The target is acyl-coenzyme A thioesterase THEM4, from Enterobacterales.

Target sequence: MSPPNSSLIKGASFPPWRHIMNSLYTETKKIHAQCIACGEPAEGQLALGLVFREMANGAVTTDFLVTPEHQGYPGLLHGGLISTLLDATMTNCLFSRGIHALTVELLVRFSTPIPVGSYLSITSWVLSQRKNIFRLESTICFRGELKHLARATAKFMAVPQAFFYQK

Starting minibinder: QEEKEEEEEELYEELFRLFMKLYRKFVDLIDDDDDDDDDDDDIIDAYFDRYEEDWDYAEELAERLNQ

All structures and binding outcomes here are computed predictions, not measurements.

Q: Are the binder substitutions E5A and N66K predicted to compromise binding? E5, in helix 1, has no lasting contact with the target, and N66, in helix 2, only grazes target Q161.

A: No, the mutant is predicted to match the starting design, which remains the parent. Neither new residue settles against the target, although binder Y12 picks up target Y165. Both positions probably lie too far out to matter.

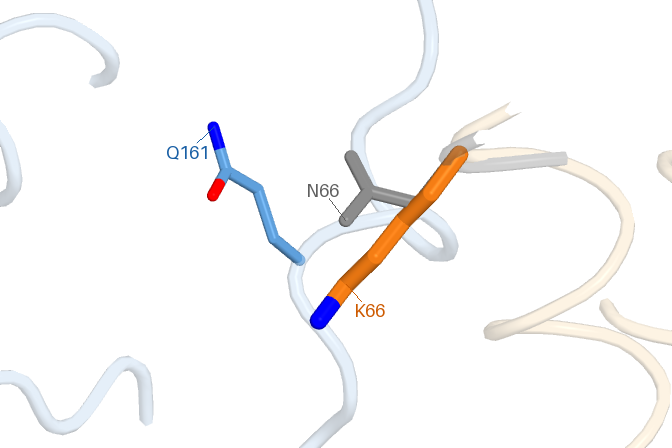
N66K beside target Q161, with the old side chain gray, the new one orange and the target residue blue. Dashes in these pictures mark polar contacts in a single prediction; the discussion ignores those that don't recur across predictions.

Q: Could D36G give the binder a tighter hold? D36 lies in a binder loop and makes no stable contact with the target.

A: No, the modelled hold stays similar, and the parent is kept. Glycine makes no stable contact either, which suggests that this side chain and its charge contribute little.

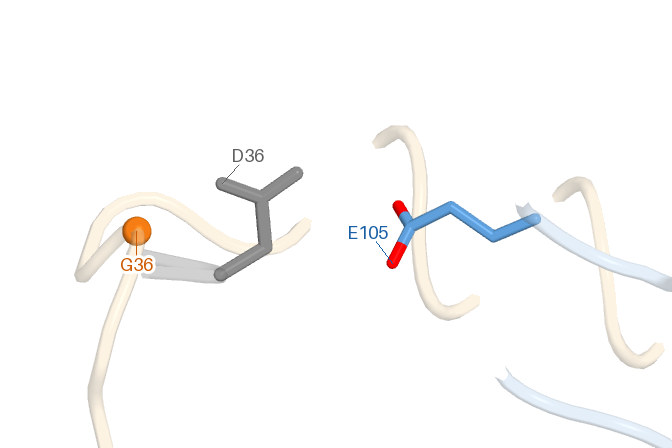
D36G, shown with target E105.

Q: Is the mutant carrying F16H and F19Y predicted to be the better binder? Both sit in helix 1, where F16 rests on target F163 and F19 lies against target L102, M157, V159, P160 and F163.

A: Yes, it is predicted far better and becomes the parent. H16 stays on target F163, while Y19 keeps only V159, P160 and F163. Binder E9 now leans on target K167, and binder Y12 on target A162 and Y165. The more polar rings may suit a partly exposed hydrophobic patch and seat the helix differently, but neither substitution can be credited alone.

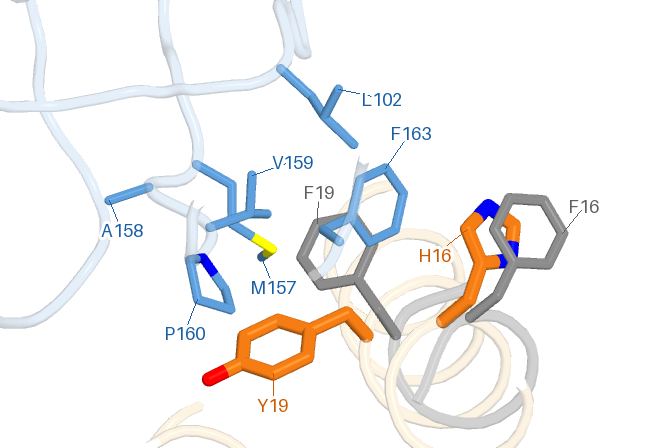
F19Y and F16H among target L102, M157, A158, V159, P160 and F163.

Q: Could you help me understand how E9D and H16F affect recognition of the target? In helix 1, E9 forms a salt bridge with target K167, and H16 touches target F163.

A: Predicted recognition suffers, so the parent stands. Both new residues keep those partners, but contacts disappear elsewhere: binder I30, D45 and F48 stop resting against target K155, R130 and N132, respectively. A shorter acid or a less polar ring might shift the binder, though the local contacts do not explain the loss.

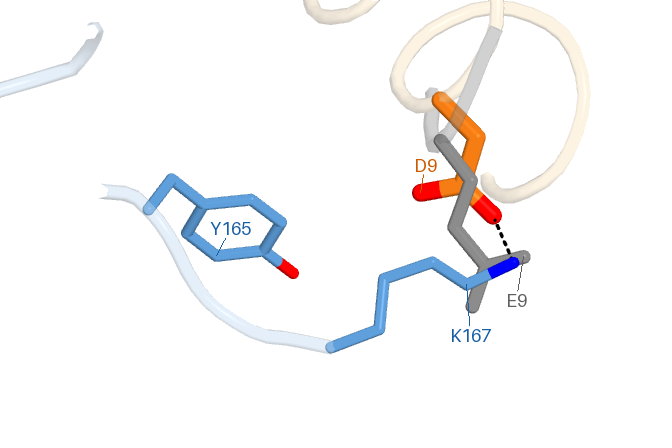
E9D beside target Y165 and K167.

Q: Do V27A and D41E compromise binding relative to the parent? V27, in helix 1, brushes target V104, while D41, in helix 2, lies against target R130 in a salt bridge.

A: No, the pair is a predicted improvement and is carried forward. A27 still only brushes target V104, and E41 has no regular partner. Binder L15, Y23 and D40 gain contact with target F163, T103 and R135, respectively, while binder D45 loses its close fit with target R130. The benefit may come from this resettling, and either substitution could be responsible.

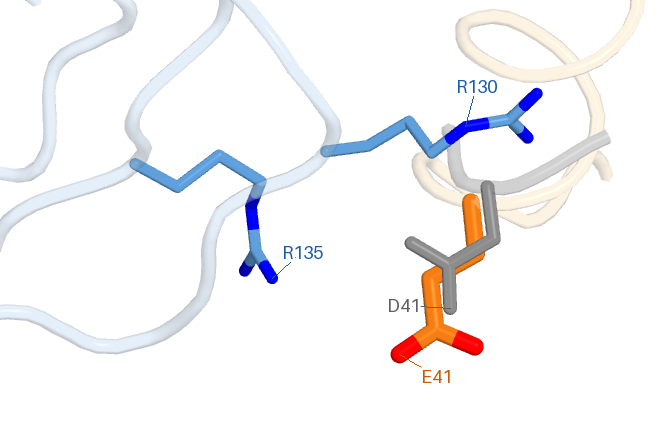
D41E with target R130 and R135.

Q: Could W55L tighten the binder's hold? This helix 2 tryptophan lies against target N132 and M157.

A: Yes, the computed hold is tighter, and this mutant becomes the parent. L55 touches target K131 and N132. Binder L22 now reaches target M157, binder I30 reaches target E105, and binder Y47 reaches target I133, although contacts made by binder L15, F48 and L65 are lost. A smaller hydrophobic side chain plausibly lets both helices settle better on the target's strands.

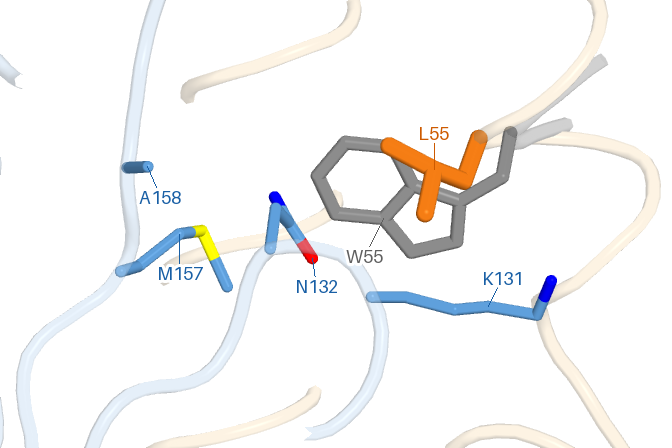
W55L among target K131, N132, M157 and A158.

Q: Is the F26L and I30F mutant predicted to bind better? In helix 1, F26 covers target V104, I133 and K155, and I30 meets target E105 and K155.

A: No, it is predicted worse, and the parent is retained. L26 no longer reaches target K155, and F30 loses target E105. Binder D40 also fits less closely against target R135 and K155, as does binder I44 against target R135. Despite new contacts from binder E13 and Y19, moving the aromatic bulk one turn along the helix seems to spoil the fit.

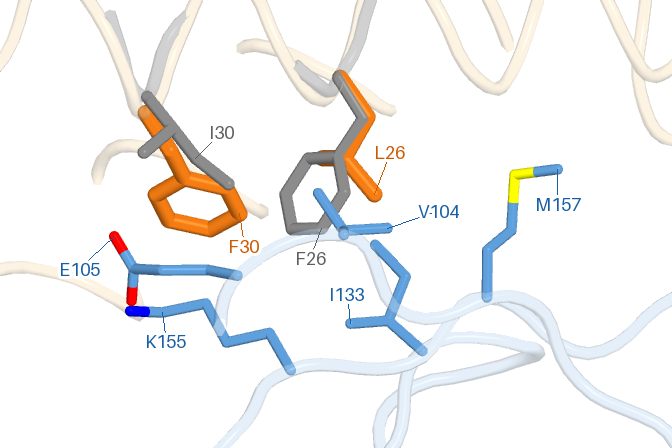
F26L and I30F with target V104, E105, I133, K155 and M157.

Q: I wonder what E13K and I30F together do to recognition. In helix 1, E13 has no persistent target partner, while I30 touches target E105 and K155.

A: Recognition is predicted to suffer, and neither substitution is kept. K13 finds no partner, F30 touches only target K155, and binder Y47 leaves target I133. Suspicion falls on I30F, shared with the previous mutant, because a rigid ring may fit poorly where the compact isoleucine sat.

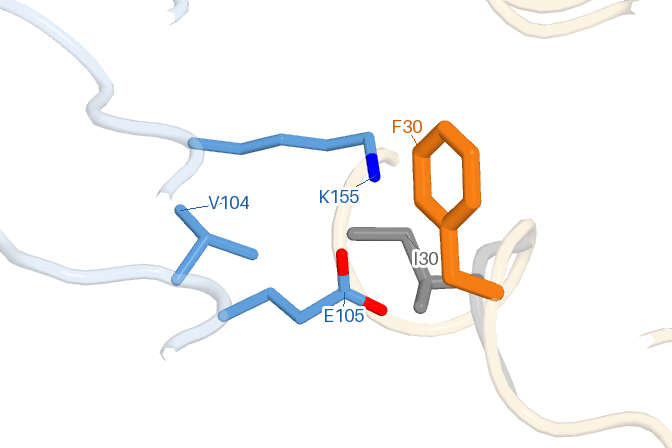
I30F near target V104, E105 and K155.

Q: Does Y23H compromise binding? Y23, in helix 1, lies across target L102, T103, V104 and M157 and hydrogen-bonds to the backbone of T103.

A: Yes, predicted binding is weaker, so tyrosine stays. H23 preserves the hydrogen bond and the contacts with target L102, V104 and M157, but no longer nestles against T103. The bond alone appears insufficient, and the larger tyrosine ring probably covers this mostly hydrophobic surface better.

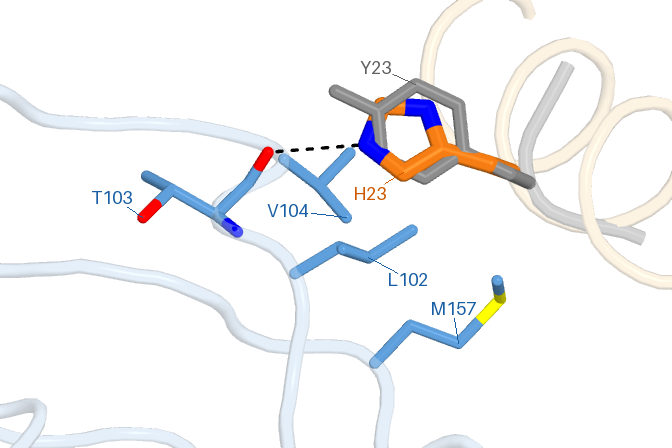
Y23H against target L102, T103, V104 and M157.

Q: Could E41D and Y57R give the binder a firmer grip? Neither E41 nor Y57, both in helix 2, touches the target consistently.

A: No, the modelled grip is looser, and the parent is unchanged. D41 recovers its salt bridge to target R130, while R57 has no partner. Binder L15 and L65 regain contacts, but binder E52 loses its salt bridge to target K131, and binder I44 leaves target R135. The restored bridge may cost more elsewhere than it gives, though Y57R could also be at fault.

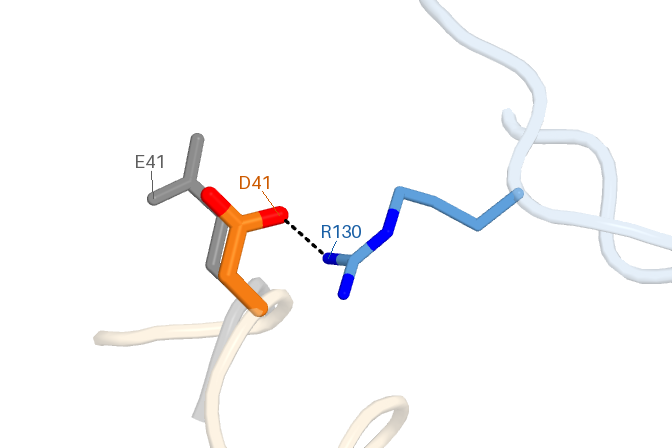
E41D beside target R130.

Q: Is the mutant with H16L and L55D expected to be the better binder? H16, in helix 1, rests on target F163, and L55, in helix 2, on target K131 and N132.

A: No, it is predicted worse and is set aside. L16 still meets target F163. D55 forms a salt bridge with target K131 and a hydrogen bond with N132, and binder D56 pairs with the same lysine. Meanwhile, binder E9 and E52 sit less snugly on target K167 and K131. The new polar bonds may not repay the cost of stripping water from aspartate, or the loss of histidine may be what matters.

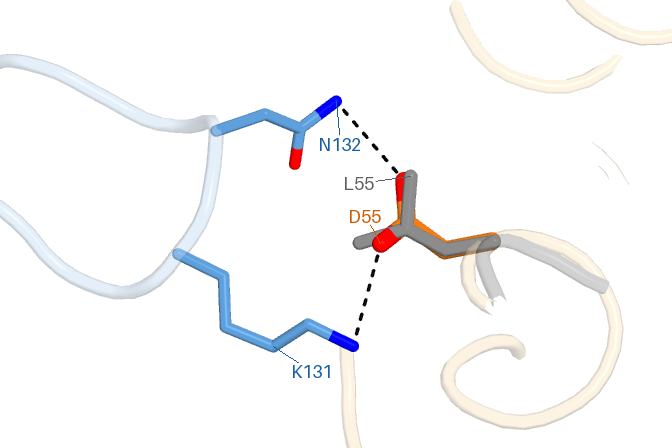
L55D with target K131 and N132.

Q: Can you help me see how E13K alone affects recognition? The parent's E13, in helix 1, makes no sustained target contact.

A: Computed recognition looks essentially the same, and the parent stays. K13 also remains free of the target. Since this charge reversal is tolerated by itself, I30F is the likely cause of the decline when the two are combined.

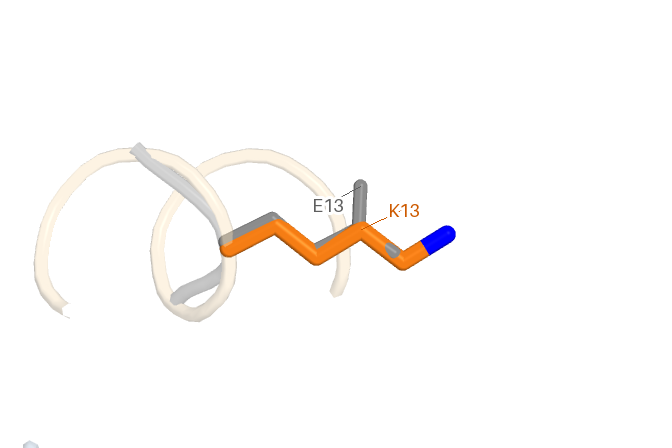
E13K, with no target residue near enough to draw.

Q: Does E9I compromise binding relative to the parent? E9, in helix 1, lies along target K167 and forms a salt bridge with it.

A: No, it is predicted to match the parent, which is kept. I9 still lies along target K167 but cannot pair with its charge, so that salt bridge seems dispensable. This points toward H16F as the trouble in the E9D and H16F mutant, although neither of those is tested alone.

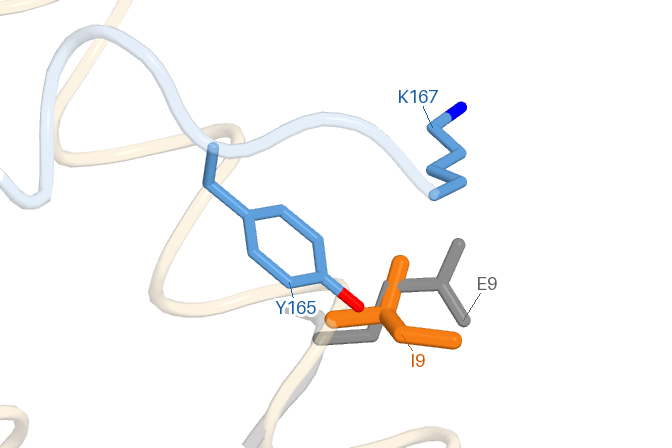
E9I near target Y165 and K167.

Q: Could F48L strengthen the hold on the target? F48, in helix 2, presses against target R130, K131 and I133.

A: No, the predicted hold stays similar, and F48 is retained. L48 keeps target R130 and K131 but misses I133. Binder E41 gains a salt bridge to target R130, and binder Y47 a hydrogen bond to target N132, which may offset the missing ring.

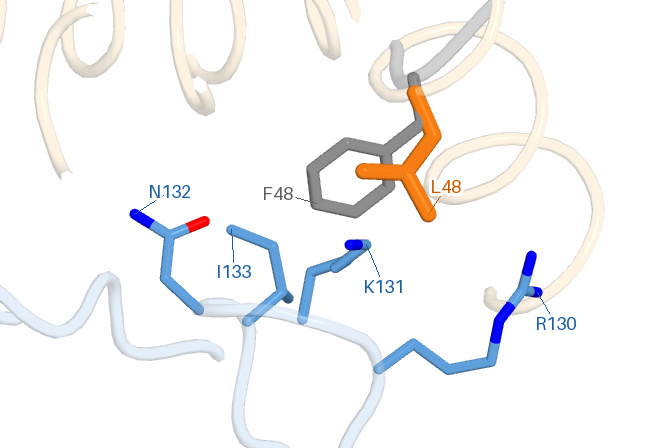
F48L among target R130, K131, N132 and I133.

Q: Is the I44D mutant predicted to be the better binder? I44, in helix 2, is tucked against target R130, I133 and R135.

A: No, it is predicted worse, so the parent stands. Despite those arginines, D44 finds no stable partner. Binder D40 loses its salt bridge to target K155, and binder Y47 leaves target I133, while binder Y51 picks up target N132 and I133. The site probably needs a hydrophobic group against the target's isoleucine and the carbon stems of its arginines.

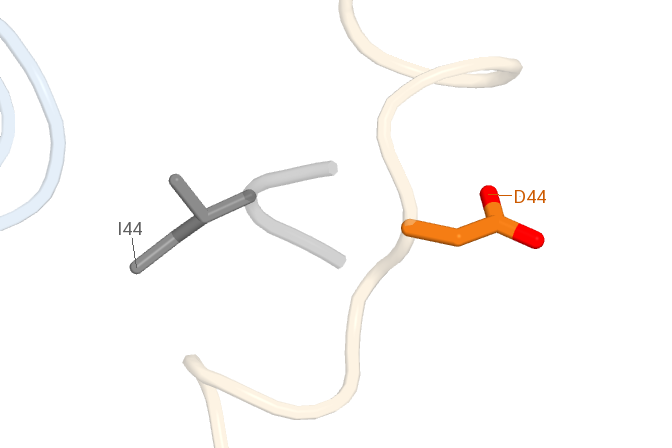
I44D, with the old binder overlaid on the new pose and no target residue close enough to show.

Q: I wonder how Y23R and F48Y affect recognition. Y23, in helix 1, covers target L102, T103, V104 and M157 and bonds to the T103 backbone, while F48, in helix 2, meets target R130, K131 and I133.

A: Predicted recognition suffers greatly, and the parent is kept. R23, like histidine before it, retains the backbone bond but loses the close fit with target T103. Y48 keeps the old contacts and adds hydrogen bonds to target R130 and N132, yet binder E52 and L55 no longer lie against that target loop. A charged residue on a hydrophobic surface is a plausible cause, but the new hydroxyl may share the blame.

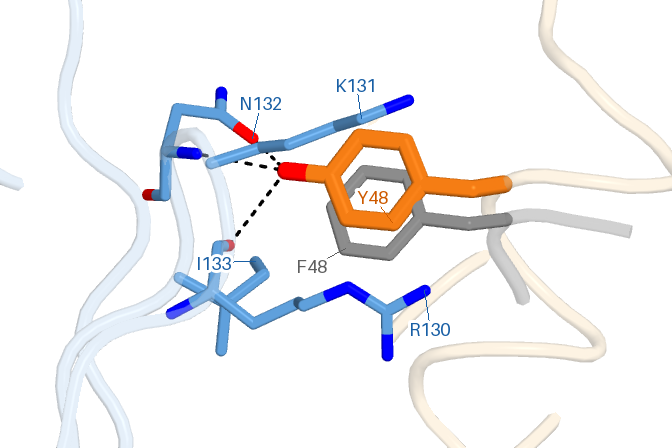
F48Y with target R130, K131, N132 and I133.

The best design overall carries F16H, F19Y, V27A, D41E and W55L. It is predicted to bind far better than the start, with a confidently modelled interface.

Final sequence: QEEKEEEEEELYEELHRLYMKLYRKFADLIDDDDDDDDDDEDIIDAYFDRYEEDLDYAEELAERLNQ

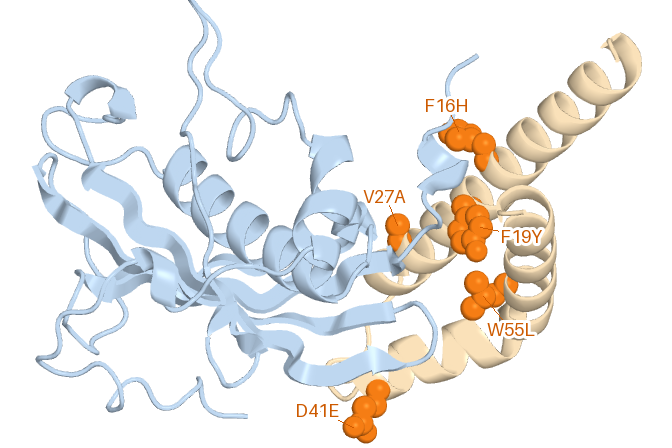
The whole final complex, with the target pale blue, the binder pale orange and side chains that differ from the start as orange spheres.

The predictions favor a binder that lays rings along the target's hydrophobic surface. In helix 1, H16 and Y19 are favored as a pair around target V159, P160 and F163. Binder position 23 prefers tyrosine, which covers target L102 through V104 and M157 while bonding to the backbone. Binder F26 and a compact I30 extend that face toward target I133 and K155.

In helix 2, the predictions favor hydrophobic side chains against target R130 through R135: isoleucine at 44, phenylalanine or leucine at 48, and leucine over tryptophan at 55. Binder D40, D45 and E52 surround these with salt bridges, and A27 and E41 are favored together despite making little direct contact. Binder positions 5, 9, 13, 36 and 66 tolerate some change.

The models argue against a bulky ring at binder position 30, a smaller or charged residue at 23, and aspartate at 44. They also caution against adding polar bonds at the expense of close fit, since the mutants that gain them at binder positions 41, 48 and 55, each alongside another substitution, are all predicted to bind worse.